A phenylalanine on a loop of the target, flanked by a leucine and a tryptophan, marks the site where an antibody Fv is modelled against a chalcone isomerase family protein from Pseudoalteromonas xiamenensis. Every structure described here, and every gain, loss or absence of change, is a computed estimate rather than a measurement.

Target sequence: MHRFISLFIFFSICVVHSAKAHSTGYESFKPVAGETTYRYLFWDVYSAQLFTPTGQYNPEDPLALLLTYKMTLKGKDIAERSIKEMRLQGLKDKSKQVAWGNTLKTIFPDVGDGDVLLGQKNADGSTSFYYNNNQIGFIDDADFTSWFFNIWLGQKTSEPALRAELLGLEGNKK

Starting design: VH: EVQLVESGGGLVQPGGSLRLSCAASGLTDSNFIERWVRQAPGKGLEWVSLILSDGKTYYADSVKGRFIISRHNSKNILYLQMNSLRAEDTAVYFCARRSFSTDEDVWGQGTAVTVSA VL: DIQLTQSPSFLSASVGDRVTITCRASQGIDKYLAWYQQKPGRAPKLLIYAASNLQSGVPSRFSGSGSGTVFTLTISSLQPEDFATYYCQQDYSVPLTFGQGTKLEIK

The predicted pose of the binder on its target:
């Protein structure tokens, strides 16, 4: 003869782990060099600074590239420009150009003066994107990561003076 | 395909005013530089003014204070208001547009302005 | 203001020739030099931007080089349709400025 009660009050002590709001994850990184300006024609587009765990650039290490914009740009145009810069360095695969271009158009916001975009190369070869300290995208593709950061850091960059400044390879220019 | 068509040129007396228009069609970008460039008869090219997609404007010293560049953003019409015209402003005026994302550069065919007494 | 000086101002050449036009800036302009072609009665056409980047649709016989203060436009094998006036233009700073032009004539 049954008498009650299912002891379904398992009071699990749920340990609620307070997740801290994500920081960008690069706060312990060191600057490789000072801030430098990317220019398009006579236009100052953004200032840029490269950070790595050691303060030296090694292609195999994680890095963060911090861009502080000085002008207003539409996110879709930033995405299209990024793909054009990859093509100028020799990206011939049109399916990658389309796929990566579409992905970047969904990730990149419109930006204005003082807005910050951060690209972070993670140790596993993925890329994280942040807008004003908020994560806005993630691409788990080591091939993308290599092509993307080579826009600034590749030997065939369209901006060899900018690359030299980001890497602290000093010289007089202009 | 992007096309630019200028209009509003003509004959005007010194000290007069004229407004040039540049109608754009086929636009696919949002970040651009638009500009006016002029060419006096038998002479080279001279930059006059430009406007950026964010609305910032710049002028050649020879026209500053007399010329005003502006846009109607929803109609994609570029304007050049020319005041206090001088004989040395006589030229064919071209409009041109450069795309940030593609580097495409498109020019109109020009509109003639003659400043003569 | 940045002054651009082209040399030569006038050039006569035959179809098939290699042609070089030089543009000198009065101060350093990094790579921010463009080359334009203009045919009589026509609008200018951008050939080269940022010193060396060939504009889409421009024939590969056109090339540009230089940085700082000295820049060159080269046509590797002149064609009849290349008969035009060529202008360099700096877009490093406002005011934007053009060179005085180089008129290229056949023969």
């Amino acid at each position: 003869m049954h008498r009650f009660i299912s002891l379904f009050i398992f009071f699990s002590i749920c340990v609620v782990h307070s997740a801290k709001a994500h920081s960008t994850g690069y706060e312990s990184f060191k600057p490789v060099a000072g801030e430098t300006t990317y220019r398009y024609l006579f236009w100052d587009v953004y200032s840029a600074q490269l950070f790595t765990p050691t303060g030296q650039y090694n292609p195999e290490d994680p890095l963060a590239l911090l861009l502080t914009y000085k002008m207003t740009l539409k996110g879709k145009d930033i995405a299209e420009r990024s793909i054009k810069e990859m093509r100028l360095q020799g990206l011939k695969d049109k399916s990658k150009q389309v796929a990566w271009g579409n992905t970047l158009k969904t990730i990149f916001p419109d930006v204005g003066d003082g807005d910050v975009l951060l690209g972070q190369k993670n140790a596993d070869g993925s890329t994280s994107f942040y807008y004003n300290n908020n994560q806005i995208g993630f691409i788990d593709d080591a091939d993308f990561t290599s092509w993307f950061f080579n826009i600034w850091l590749g030997q065939k960059t369209s901006e060899p003076a900018l690359r030299a400044e980001l890497l602290g390879l000093e010289g007089n220019k202009k | 395909e992007v096309q630019l068509v200028e209009s509003g040129g003509g004959l005007v007396q010194p000290g007069g005013s004229l407004r040039l228009s540049c109608a754009a069609s086929g636009l696919t970008d949002s970040n651009f530089i638009e500009r006016w460039v002029r060419q006096a008869p038998g002479k080279g090219l001279e930059w006059v003014s430009l406007i950026l997609s964010d609305g910032k404007t710049y002028y050649a010293d020879s026209v500053k204070g007399r010329f005003i560049i502006s846009r109607h953003n929803s109609k994609n019409i570029l304007y050049l208001q020319m005041n206090s015209l001088r004989a040395e402003d006589t030229a064919v005026y071209f409009c041109a547009r450069r795309s940030f994302s593609t580097d495409e550069d498109v020019w109109g065919q020009g509109t003639a302005v003659t400043v003569s007494a | 203001d940045i002054q651009l000086t082209q040399s030569p101002s006038f050039l006569s050449a035959s179809v098939g020739d290699r042609v070089t036009i030089t543009c000198r800036a009065s101060q350093g302009i990094d790579k921010y030099l463009a080359w334009y072609q203009q045919k009589p009665g026509r609008a200018p056409k951008l050939l080269i931007y940022a010193a060396s980047n060939l504009q889409s649709g421009v024939p590969s016989r056109f090339s540009g080089s230089g940085s700082g203060t000295v820049f060159t436009l080269t046509i590797s094998s002149l064609q009849p349709e290349d008969f035009a006036t060529y202008y360099c233009q700096q877009d490093y700073s406002v005011p934007l400025t053009f060179g005085q032009g180089t008129k290229l004539e056949i023969k």

Numbering runs sequentially along each chain, and the binder's residues are labelled heavy or light. In the starting model, both chains surround the target's hydrophobic Leu41, Phe42 and Trp43. Heavy CDR-H1 and CDR-H3 also meet a charged target helix bearing Asp77, Glu80, Arg81 and Lys84.

## Variant 1: heavy Ser30Gln

Heavy Ser30Gln, in CDR-H1, leaves predicted binding about the same and is not kept. Both residues rest against target Lys74 and hydrogen-bond to target Asp77 through their backbone, which requires no particular side chain.

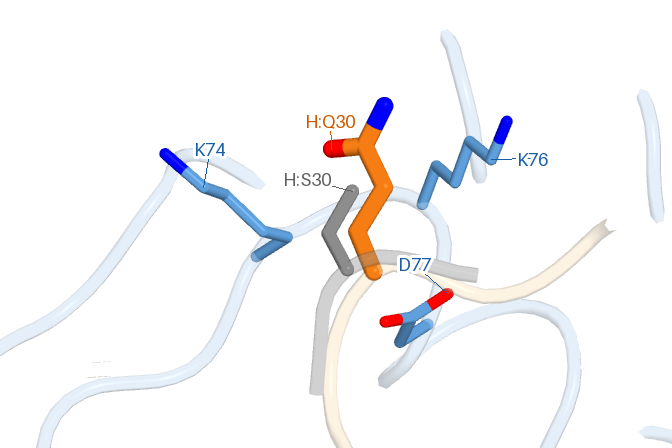
Heavy Ser30Gln, with the old side chain in gray, the new one in orange, and target Lys74, Lys76 and Asp77 in blue. Only one of the repeated predictions is pictured each time, with dashes for its possible hydrogen bonds; some don't hold up in repeat predictions, and the text doesn't count them.

## Variant 2: heavy Asn31Ser

The calculation favors heavy Asn31Ser, which becomes the best design so far. Serine gives up asparagine's packing against target Leu73 and Lys74 but retains its hydrogen bonds to the target's Lys74 backbone and Asp77. It also adds a side-chain bond to that aspartate. A short hydroxyl donor suits a nearby carboxylate, which may explain the gain.

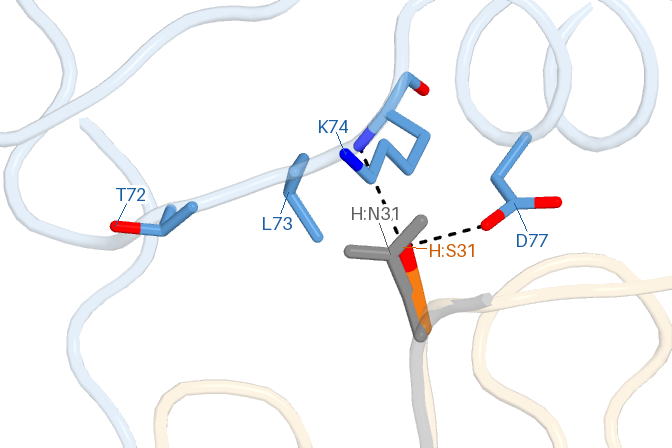
Heavy Asn31Ser beside target Thr72, Leu73, Lys74 and Asp77.

## Variant 3: light Tyr32Ile

Light Tyr32Ile, in CDR-L1, is neutral in the calculation and is set aside. Tyrosine lies against target Arg39 and Leu41, whereas the smaller isoleucine reaches only the leucine. New hydrogen bonds from light Tyr92 to target Arg39 and from light Tyr49 to target Lys84 may offset the loss.

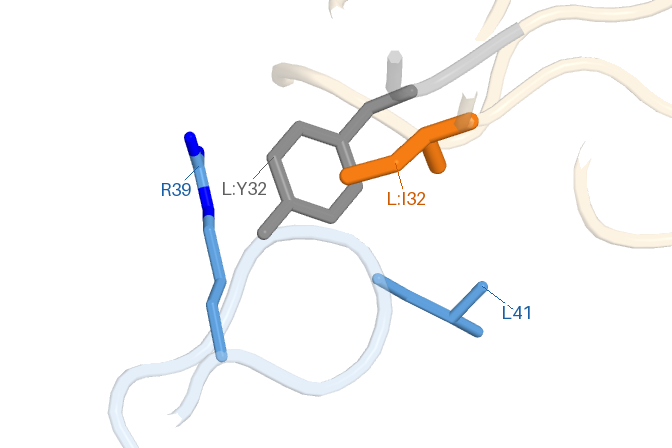
Light Tyr32Ile with target Arg39 and Leu41.

## Variant 4: heavy Thr28Lys

With heavy Thr28Lys, predicted binding is essentially unchanged, so threonine stays. This CDR-H1 residue only grazes target Lys76 and Glu80, and lysine finds no lasting partner, consistent with a position at the edge of the interface.

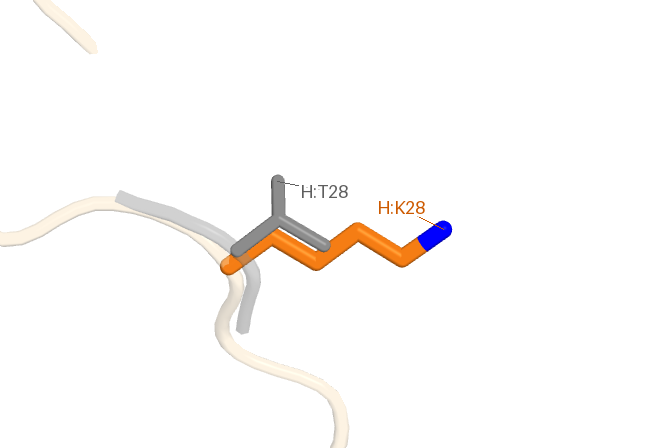
Heavy Thr28Lys, with no target residue close enough to be drawn.

## Variant 5: heavy Phe100Leu

Heavy Phe100Leu, in CDR-H3, is predicted to bind worse and is dropped. The phenyl ring sits among target Tyr40, Leu73 and Arg81. Leucine keeps the tyrosine contact and the backbone bond to the arginine, and it reaches target Trp43, but it no longer packs against target Leu73 or Arg81. Neighboring heavy Arg98 and Ser99 also lose target contacts. A broad ring probably fills this space better than a smaller, branched side chain.

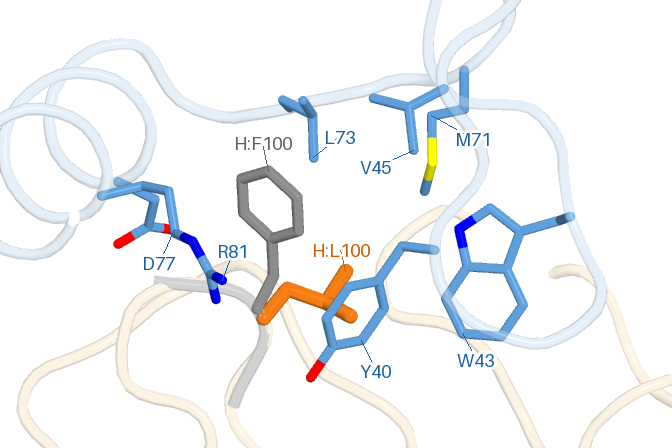
Heavy Phe100Leu among target residues including Tyr40, Trp43, Leu73 and Arg81.

## Variant 6: heavy Ser101Thr

The calculation neither favors nor disfavors heavy Ser101Thr, and serine remains. In CDR-H3, serine touches target Asp77 and hydrogen-bonds to target Glu80. Threonine, with its extra methyl group, simply rests against the glutamate, apparently an even trade.

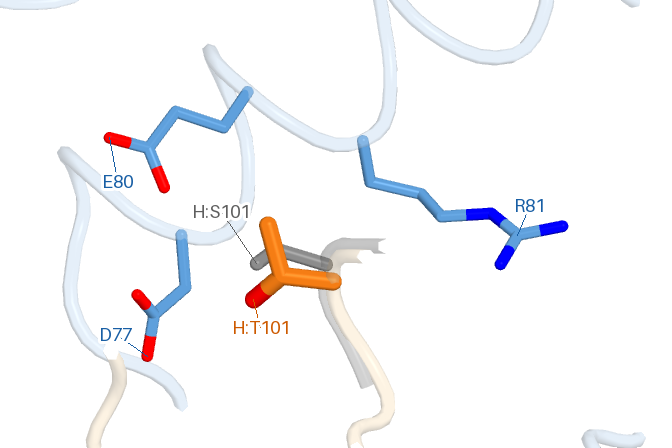
Heavy Ser101Thr near target Asp77, Glu80 and Arg81.

## Variant 7: light Tyr92Trp

Light Tyr92Trp, in CDR-L3, makes no appreciable difference to predicted binding and is not adopted. Either ring lies against target Arg39 while the binder's backbone hydrogen-bonds to it, so the larger ring seems to add little.

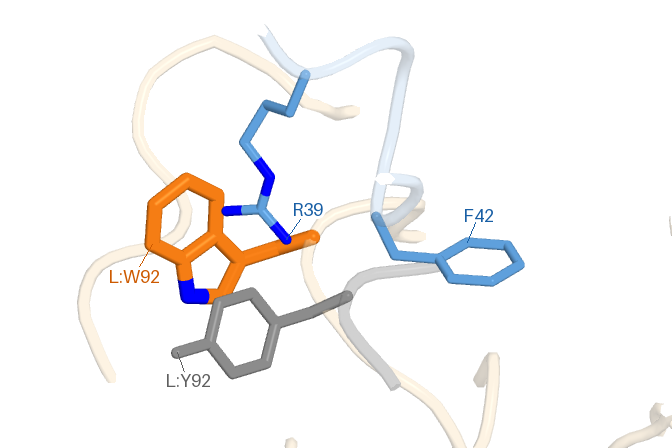
Light Tyr92Trp with target Arg39 and Phe42.

## Variant 8: light Tyr92Lys

Light Tyr92Lys is predicted to bind about as well as the best design so far, which stands. Lysine loses the ring's packing and puts a positive charge near target Arg39, normally an unfavorable pairing. The backbone hydrogen bond survives, however, and may matter more here than the side chain.

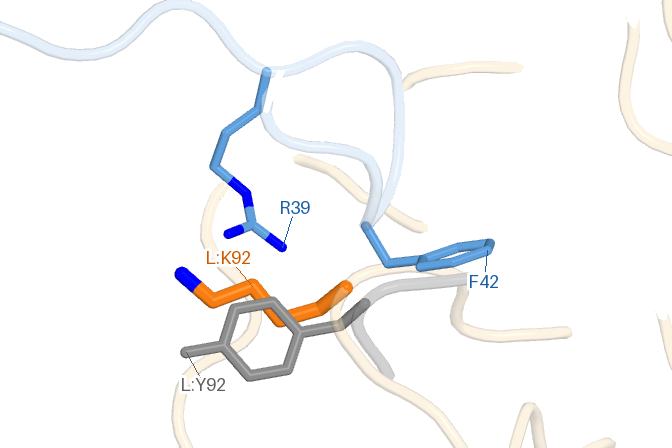
Light Tyr92Lys beside target Arg39 and Phe42.

## Variant 9: heavy Asp103Pro and light Tyr49Val

Together, heavy Asp103Pro and light Tyr49Val are strongly disfavored by the calculation, and neither is kept. The CDR-H3 aspartate forms salt bridges with target Arg81 and Lys84 and both touches and hydrogen-bonds to target Tyr40. Proline merely leans on the arginine, and heavy Ser31 also loses its hold on target Asp77. In the light framework, tyrosine only brushes target Lys84, and valine makes no stable contact. Losing the carboxylate is the likelier cause, although the two mutations are not tested separately.

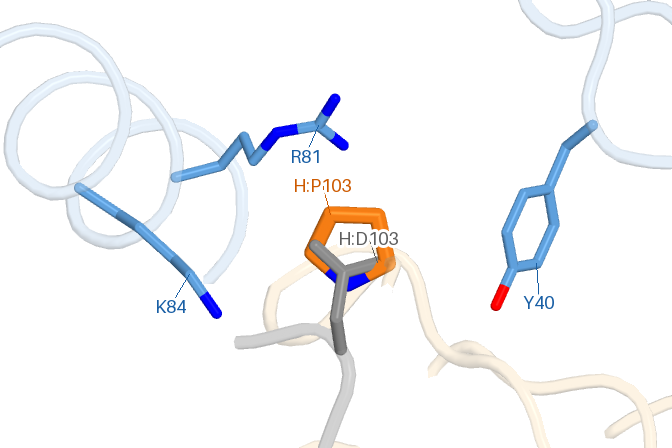
Heavy Asp103Pro with target Tyr40, Arg81 and Lys84.

## Variant 10: heavy Ser30Gln

Heavy Ser30Gln, now made alongside heavy Ser31, is predicted to bind better and is carried forward. Glutamine keeps serine's packing against target Lys74 and backbone bond to target Asp77, so the contacts do not explain the gain. The same mutation is neutral beside heavy Asn31, suggesting that its value depends on its neighbor.

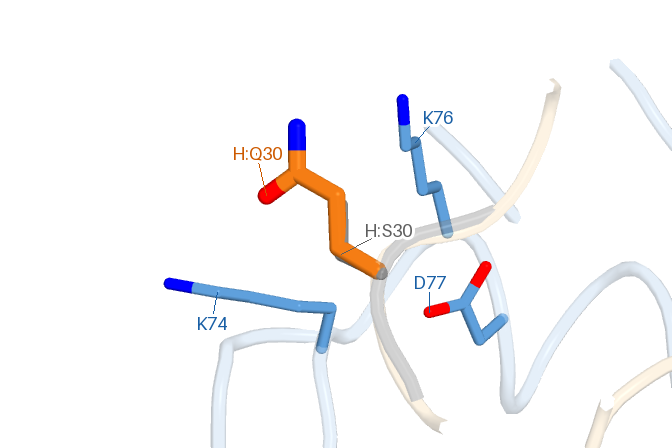
Heavy Ser30Gln near target Lys74, Lys76 and Asp77.

## Variant 11: heavy Leu50Ile and Ser99Pro

The pairing of heavy Leu50Ile with heavy Ser99Pro is favored by the calculation, and both join the best design so far. In CDR-H2, leucine contacts target Phe42, while isoleucine reaches target Trp43 as well. In CDR-H3, serine's backbone hydrogen bond to target Tyr40 gives way to a glancing contact from proline. Broader hydrophobic packing, a stiffer loop or both could be responsible, and neither mutation can be credited alone.

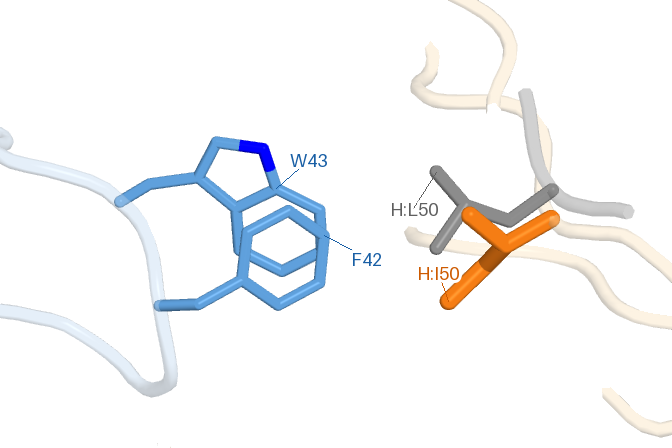
Heavy Leu50Ile beside target Phe42 and Trp43.

## Variant 12: light Tyr32Arg

Predicted binding holds level with light Tyr32Arg, and tyrosine is retained. Arginine still lies against target Arg39 and trades packing against target Leu41 for hydrogen bonds to the backbones of both. Meanwhile, light Lys31 loses its salt bridge to target Glu159, possibly cancelling any benefit.

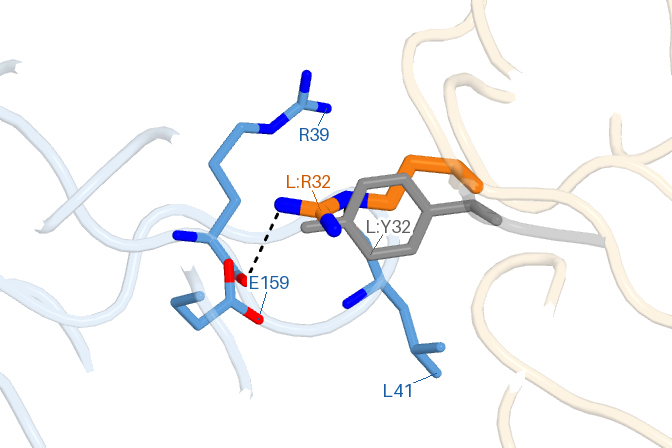
Light Tyr32Arg with target Arg39, Leu41 and Glu159.

## Variant 13: heavy Thr28Arg and Ile50Tyr

The variant combining heavy Thr28Arg and heavy Ile50Tyr is predicted to bind far worse and is discarded. Arginine replaces threonine's marginal contacts with a salt bridge to target Glu80, and heavy Asp29 gains one to target Lys74, but heavy Gln30 loses its contacts with target Lys74 and Asp77. Tyrosine touches target Phe42 and Trp43, as isoleucine does. A shifted CDR-H1 or crowding by the bulkier ring could outweigh the new salt bridges, but this variant cannot distinguish the two.

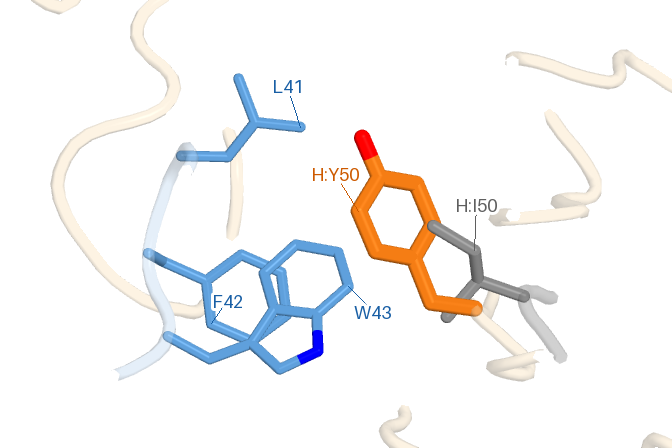
Heavy Ile50Tyr near target Leu41, Phe42 and Trp43.

## Variant 14: light Tyr92Phe

The calculation is indifferent to light Tyr92Phe, which is not kept. Phenylalanine preserves both the packing and the backbone bond with target Arg39, so the tyrosine hydroxyl appears dispensable.

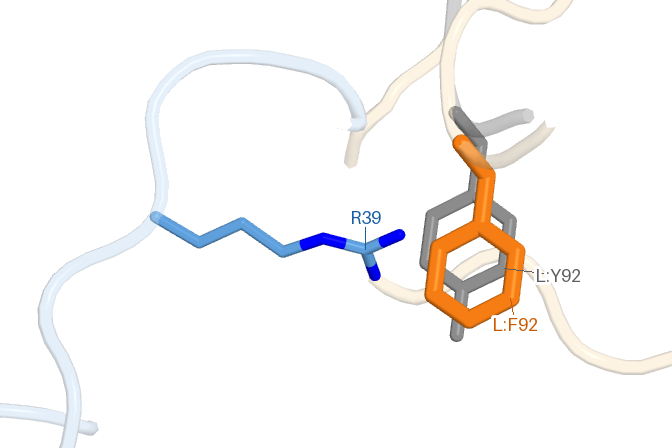
Light Tyr92Phe beside target Arg39.

## Variant 15: heavy Ile33Leu

Heavy Ile33Leu, in CDR-H1, is disfavored by the calculation, and isoleucine stays. Isoleucine spans target Leu41 and Trp43, while leucine touches only the tryptophan. Heavy Gln30 again loses target Lys74 and Asp77, although heavy Asp29 gains a salt bridge to target Lys76. Since the side chains are isomers, the position of the branch probably matters, both for packing and for the seating of the loop.

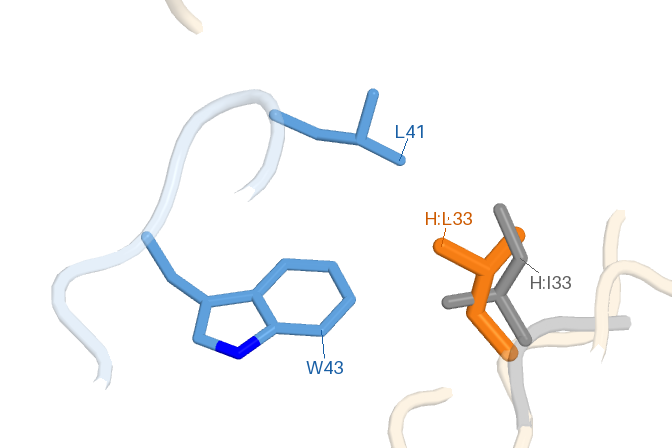
Heavy Ile33Leu with target Leu41 and Trp43.

## The final design

The best design overall carries heavy Ser30Gln, Asn31Ser, Leu50Ile and Ser99Pro, with the light chain unchanged. It is predicted to bind far better than the starting design, and its interface is modelled with confidence.

Final design: VH: EVQLVESGGGLVQPGGSLRLSCAASGLTDQSFIERWVRQAPGKGLEWVSIILSDGKTYYADSVKGRFIISRHNSKNILYLQMNSLRAEDTAVYFCARRPFSTDEDVWGQGTAVTVSA VL: DIQLTQSPSFLSASVGDRVTITCRASQGIDKYLAWYQQKPGRAPKLLIYAASNLQSGVPSRFSGSGSGTVFTLTISSLQPEDFATYYCQQDYSVPLTFGQGTKLEIK

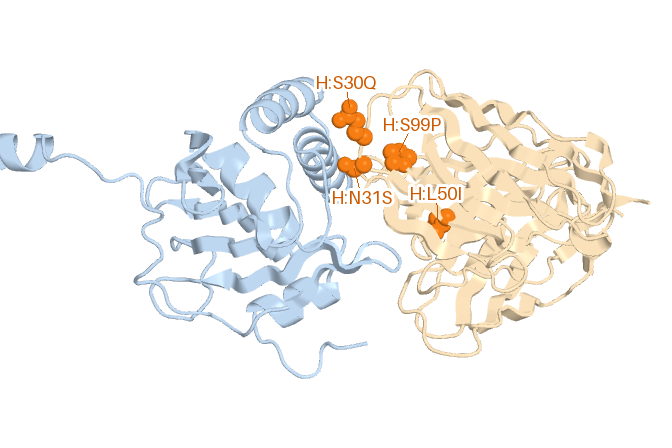
The final complex, with the target in pale blue, the binder in pale orange and the side chains that differ from the start as orange spheres.

## What the target wants from a binder

Around target Leu41, Phe42 and Trp43, the predictions favor closely fitting hydrophobic side chains: isoleucine at heavy 33, and isoleucine at heavy 50 in combination with proline at heavy 99. Heavy Leu52 and Tyr58 and light Val94 and Leu96 complete this surface, and light Asp91 makes a backbone hydrogen bond with target Phe42.

Along the target helix, they favor a small hydroxyl at heavy 31 for target Asp77, with glutamine beside it at heavy 30, and an aromatic ring at heavy 100. An acidic residue at heavy 103, facing target Tyr40 and Arg81, is probably important too. Light 32, light 92 and heavy 101 tolerate the replacements tried without benefiting from them.

The predictions argue against leucine at heavy 33 or 100, and strongly against heavy Pro103 with light Val49 or heavy Arg28 with heavy Tyr50. They appear to favor keeping CDR-H1 seated against target Asp77 over adding salt bridges at the rim.